Substitutions in a minibinder against a Pleosporineae F-box domain-containing protein

The target was an F-box domain-containing protein from Pleosporineae.

Target sequence: MATKTPRRSAWRKPLCPSLPAEVWINIFRYHTDLAHLWNVVRRVSPTLRACVERAFAEHFLRDVHIDFQLEKYNLGGRSKRPEVSTRYARRGKGDDKGIAWYRDERPEPSTGKGNGVKGQEHYQKVTHRWEENVKNWKAEMPNYTISIGDLVNDTELPGLSIDVAQREITFDWKEALQLFFCEQDRLRLLKDKFQADTAKKIQANNARLKKGEKLMPSDYPPAWATAEAEMRKEIRRARLKEHYKDDEQMVWAIDSLKHFEQYGAASGHARELKLNPDLPGAGLGEKWFGSVNLVQELYLDEWSCMHRIDTKVEHIRNGT

Starting binder: MLSPSERRRRRRRREQREFFKDQQERWIHFAQAIAERNGGSGLSDDEIEQMKRKFDRKLDEFLD

Modelled complex:
């Protein structure tokens, strides 16, 4: 029996005109919604996928910033986390064209006494911490931000490695972009649902007010900033749960974050101090203390990562 | 003498530390409740102090 793929091709005329790749790339250079380019346009056809990926390779990778905020312990009483900002250096060729190099933007110490002996020692200590952070990467606390235009996240950089002598990191840029933009698309979908649900709730509340009913505080939709933070938490926790899916203790700890958030939370003017009955207790057995400490660590890691992202967004918004 | 922006920044840091102090106390109670649900004797004073030190150390890393 012969299957006719031409009927599908003929019946479904290409939605995109047949244009030279250079024309598509020029169109894409002026497209400001990079998440839409990667998540939607790239998936329309093999031709558009190649054109979008080429536009990123040739133009947009140069605008990707990967900035590390490293641990500050024992750095001579400094109160701020040391930073290593990296910028696009080059892309690989041939078999390595999926690899990108990003170079430390810090000025190299001058030869001789340009920065003094203590300045050189501080520079080397920060470089060593950068190396340790890259080699000991953790999904829950990567200690970097990825900026692409006005979008900021801390998703994985697959294949991340460091060359200390060249002061460069390397990673698989297509896979990194896929992880980054996948979460942007998830966030967009959650935002769309929230807007639709909020519109329905406002409409229902207006009808109740017309009937002379009084609304309770719980009848109002949550503030946008609160809702967005919860969406970002949901996405982040799903990422960690997938990463640690075979680690029963970590999965329990990730799931317990919402139960901690509910524990003692104010409801109006009252604080509730009861454990959520859905929180599994008996399954922990003798590991309960380590698991509880893990919840604390994850809670603080999450806050720190989200705070770092917010701080970077503010810097981008205020900088030109 | 502190500028207005420096005073606002200090106030924000103080408010953040107060918030996290409250969260730390909430977290200790949460941990205690879990220990009791699992049929344990609860947290010892040494365990509580260890948890507080870990929390404070990590918080100091995050707050400027």

All structures and outcomes here were computed, and none was measured.

The first mutant changed binder Ile34 to Thr and Glu47 to Asp. Scoring placed its predicted binding below that of the starting design, which remained the incumbent. In the first helix, Ile34 had nestled against target Trp252, Leu275, Leu279 and Val292, whereas Thr met only Trp288. In the second helix, Asp47 kept the contact with target Phe289. Putting a smaller, polar residue in a hydrophobic patch seemed the likelier cost, though neither substitution was tested alone.

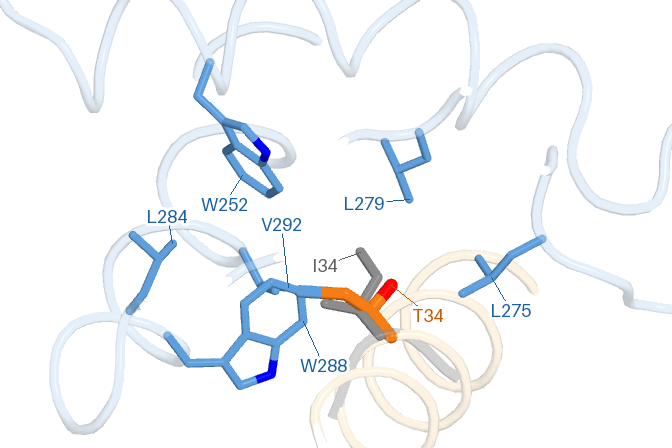
Binder Ile34 to Thr near target Trp252, Leu275, Leu279, Trp288 and Val292, with the old side chain gray, the new one orange and the target residues blue. Dashes in these pictures mark polar contacts in a single prediction; the text goes by what most predictions agree on, which may be fewer bonds.

After binder Gln50 to Arg and Lys58 to Arg, both in the second helix, predicted binding was worse than the incumbent's. Position 50 only grazed target Phe289 either way. Arg58 kept lysine's contact with target Leu300 and its salt bridge to Asp301, and added a bridge to Glu297. However, binder His29 lost target Tyr263 and binder Phe62 lost Leu300, which may have outweighed the extra charge pair.

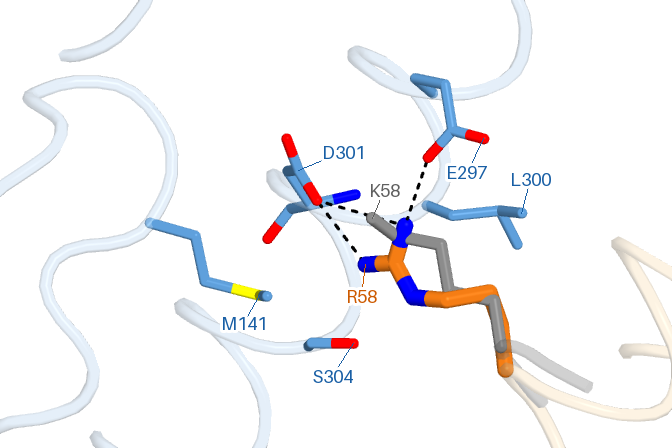
Binder Lys58 to Arg, with target Glu297, Leu300 and Asp301.

When binder Glu61 to Gln and Phe62 to Ile were applied at the end of the second helix, binding was predicted to strengthen, and this mutant became the incumbent. Gln61 kept the hydrogen bond to the backbone of target Lys72, packed against Glu71, Lys72 and Leu75, and bonded through its own backbone to Arg81. Ile62 retained target Leu300, Trp303 and Ser304 but gave up Met141. Removing a negative charge beside target Glu71 may have let the helix settle closer, although the two substitutions were not separated.

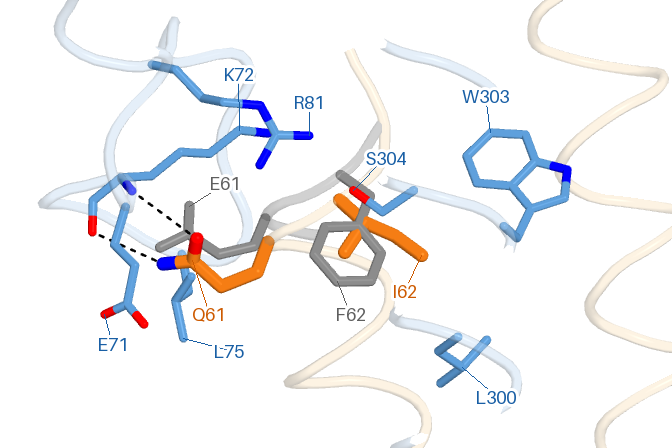
Binder Glu61 to Gln and Phe62 to Ile, with target Glu71, Lys72, Leu75, Leu300 and Trp303.

The complex with binder Gln61 to Ala and Leu63 to Ser was modelled as less tight than the incumbent's. Of glutamine's partners, Ala61 kept only target Glu71. In the binder's tail, Ser63 lost leucine's packing against target Trp303 and its backbone hydrogen bond to Lys72. Both side chains were probably too short to cover this surface.

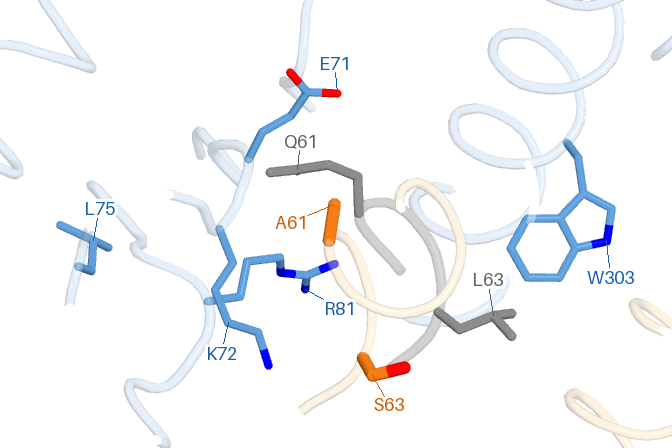
Binder Gln61 to Ala and Leu63 to Ser, with target Glu71, Lys72, Arg81 and Trp303.

Scoring of binder Asn38 to Phe and Met51 to Val put predicted binding about level with the incumbent, which was retained. At the end of the first helix, Asn38 had only skimmed the target, while Phe lay against the target's loop residues Gly281 and Leu284. Val51 touched target Phe289, as Met had. Elsewhere, binder Phe30 lost target Leu279, so gains and losses may have cancelled.

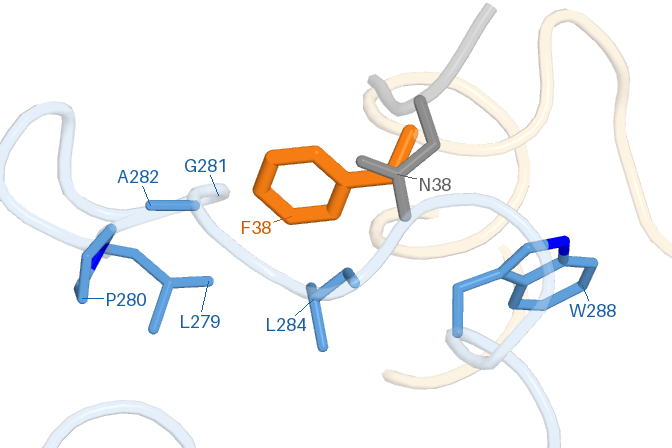
Binder Asn38 to Phe, with target Gly281, Ala282, Leu284 and Trp288.

After binder Arg37 to Leu and Asp60 to Glu, computed binding was on par with the incumbent's, and neither was kept. Arg37, late in the first helix, had rested on target Leu275 and hydrogen-bonded to the backbone of Asn276 and Leu279. Leu merely brushed Leu279. Glu60 preserved the backbone bond to target Lys72 but lost Leu75. The arginine's bonds appeared dispensable, or were offset by new contacts between binder Asn38 and target Leu284.

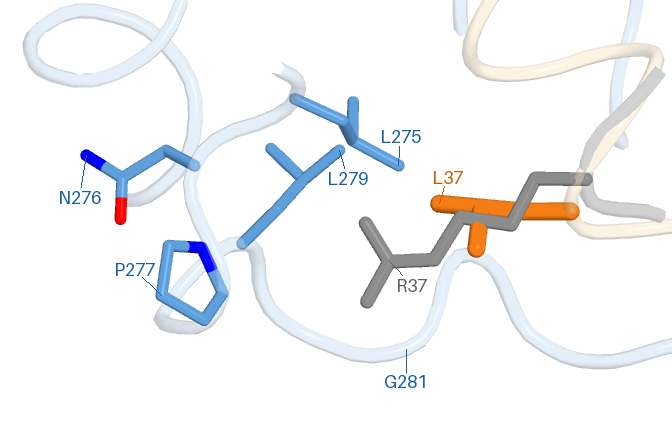
Binder Arg37 to Leu, with target Leu275, Asn276 and Leu279.

When binder Arg37 to Ile and Arg57 to Leu were applied, binding was expected to stay about the same, so the incumbent stood. Ile37 traded arginine's contacts for packing against target Leu279 and Gly281. In the second helix, Leu57 hardly reached target Leu75, on which Arg had leaned. Neither arginine seemed essential in this background.

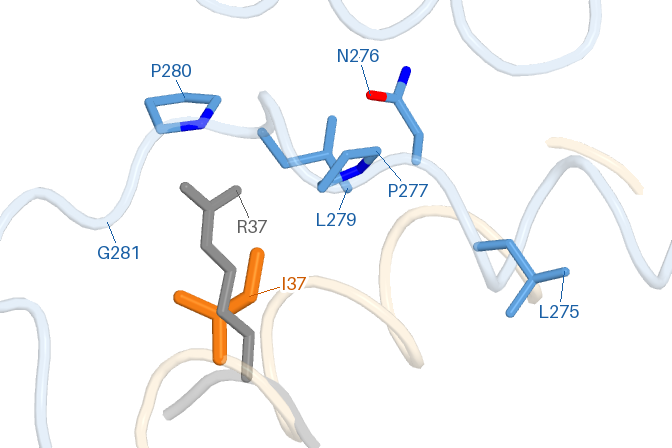
Binder Arg37 to Ile, with target Leu275, Leu279 and Gly281.

The complex with binder Gln23 to Leu and Arg26 to Phe, both in the first helix, was predicted to be tighter than the incumbent's, and both were carried forward. Leu23 replaced a hydrogen bond to target Tyr299 with packing against it. Phe26 gave up arginine's bonds to the backbone of target Phe260, Glu261 and Tyr263 and lay against Tyr263. Binder Phe20 also gained Tyr299, and binder Gln24 hydrogen-bonded to target Gln296. The two tyrosine rings plausibly suited nonpolar partners, though the gain could only be assigned to the pair.

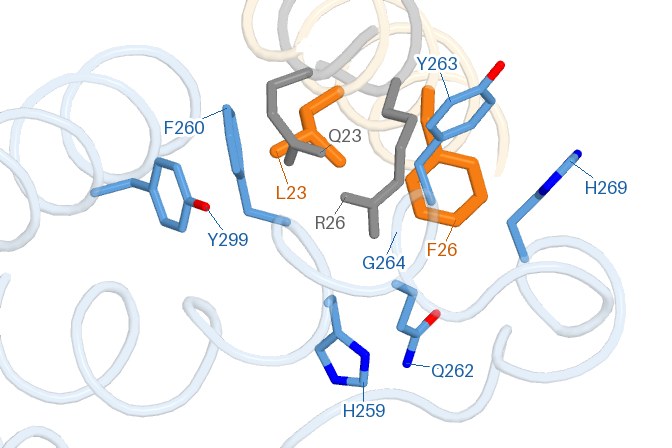
Binder Gln23 to Leu and Arg26 to Phe, with target Phe260, Tyr263 and Tyr299.

Scoring of binder Phe26 to Lys and Trp27 to Phe left predicted binding roughly level with the new incumbent, which stayed. Lys26 still met target Tyr263, and added packing against Phe260 and bonds to the backbone of Phe260 and Glu261. Phe27 kept target Phe260 and reached Val295, Gln296 and Tyr299, while binder Phe20 lost Tyr299. An aromatic ring at 26 thus seemed optional, at least alongside Phe27.

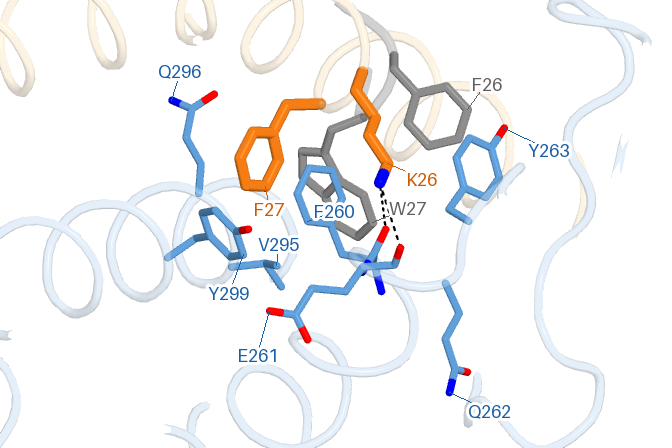
Binder Phe26 to Lys and Trp27 to Phe, with target Phe260, Tyr263, Gln296 and Tyr299.

After binder Glu47 to Gln and Met51 to Ile, modelled binding was worse than the incumbent's. Position 47 stayed on target Phe289. Met51 had by now spanned target Phe289, Val292, Asn293 and Gln296, but Ile kept only Phe289, and the binder shifted. Methionine's flexible reach may have mattered more here than when Val was tolerated and Met touched only Phe289. A cost from Gln47 could not be excluded.

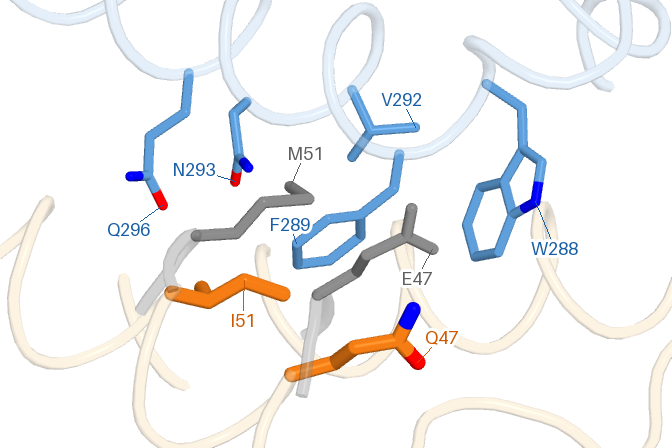
Binder Glu47 to Gln and Met51 to Ile, with target Phe289, Val292, Asn293 and Gln296.

When binder Arg37 to Ala and Asn38 to Ala were applied, binding was predicted to weaken greatly relative to the incumbent. Position 37 had little contact before or after. Ala38 touched target Trp288 but lost the hydrogen bond that Asn now made to the backbone of target Ala282. The binder moved, parting its Phe20 from target Tyr299 and its Gln24 from target Gln296. The Ala282 bond, not yet formed when Phe38 was tolerated, may have helped hold the incumbent in place.

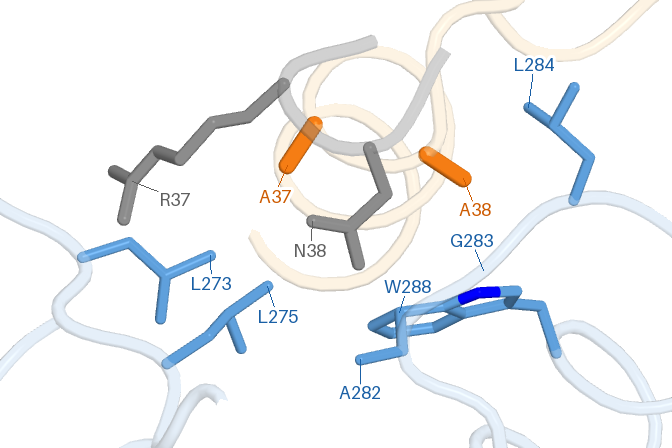
Binder Arg37 to Ala and Asn38 to Ala, with target Leu275, Ala282 and Trp288.

The complex with binder Arg37 to Ala and Glu47 to Gln was computed to be less tight than the incumbent's. Position 37 still grazed target Leu275 and position 47 still met Phe289, so local contacts did not explain the result. The binder again shifted and lost the same Phe20 and Gln24 contacts.

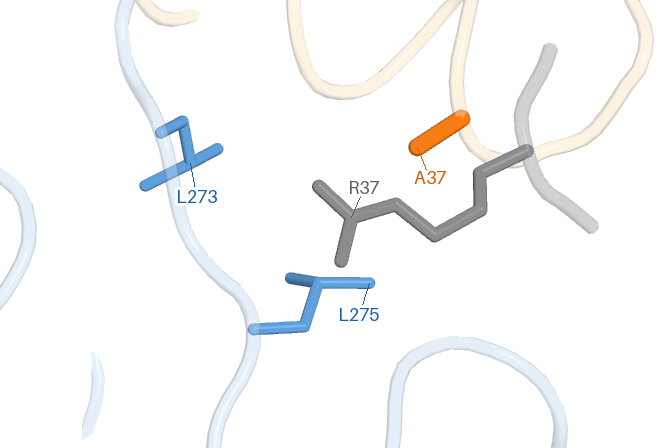
Binder Arg37 to Ala, with target Leu273 and Leu275.

Scoring of binder Arg37 to Leu and Lys58 to Arg placed predicted binding far below the incumbent's. Leu37 gained target Gly281. Arg58 kept target Leu300 and Asp301 while adding Met141 and a salt bridge to Glu71. Yet the binder was displaced, and those Phe20 and Gln24 contacts disappeared again. Both mutants carrying Arg58 had fared poorly, suggesting that its bulkier tip disturbed the fit, though it was never tested alone.

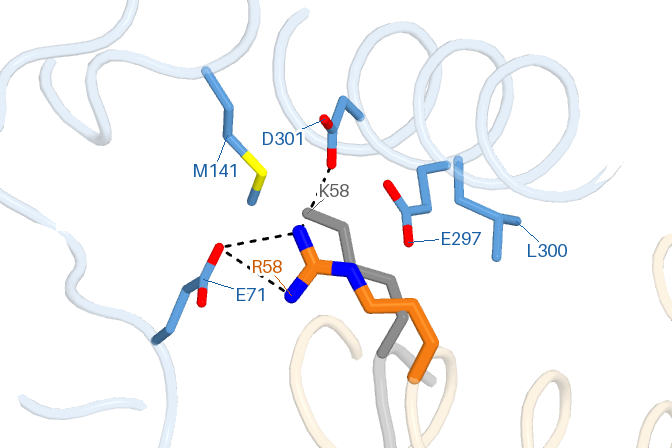
Binder Lys58 to Arg, with target Glu71, Met141, Leu300 and Asp301.

After binder Phe20 to Leu and Phe55 to Ser, one in each helix, predicted binding was far worse than the incumbent's. Phe20 had covered target Tyr299, Leu300 and Trp303, of which Leu kept only Trp303. Ser55 replaced packing against target Gln296 and Leu300 with a hydrogen bond to Gln296. Taking both rings off Leu300 probably cost more hydrophobic burial than that bond could repay.

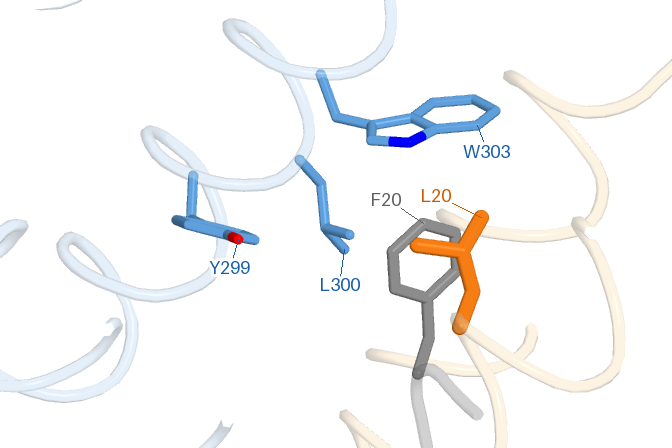
Binder Phe20 to Leu, with target Tyr299, Leu300 and Trp303.

The best design overall carried Gln23 to Leu, Arg26 to Phe, Glu61 to Gln and Phe62 to Ile. Its predicted binding was far better than that of the starting design, and its interface was modelled with confidence.

Final binder: MLSPSERRRRRRRREQREFFKDLQEFWIHFAQAIAERNGGSGLSDDEIEQMKRKFDRKLDQILD

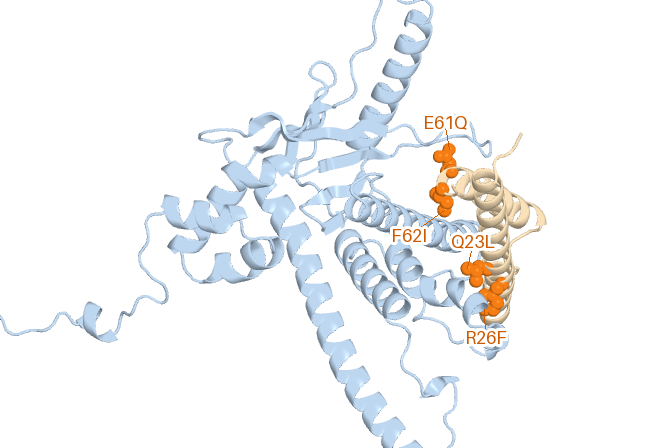
The whole final complex, with the target pale blue, the binder pale orange and the side chains that differ from the start as orange spheres.

Overall, the predictions favored broad nonpolar coverage of the target's helical surface from Trp288 to Trp303. On the binder this meant Phe at 20 and 55, Ile at 34, a long, flexible Met at 51, and aliphatic residues at 23, 62 and 63. Binder position 26 suited a side chain able to lie against target Tyr263, either Phe or, together with Phe27, Lys. The favored polar residues were a neutral Gln61 beside target Glu71 and Lys72, Lys58 paired with target Asp301, and Asn38 at the backbone of target Ala282.

Because substitutions came in pairs, each positional preference remained an inference. The predictions argued against small or polar replacements for the binder's hydrophobic anchors, and against the combinations containing Arg58, Ala37, or Asp or Gln at 47. Extra salt bridges did not guarantee a gain, and every mutant that shifted the final design's placement was predicted to bind less well.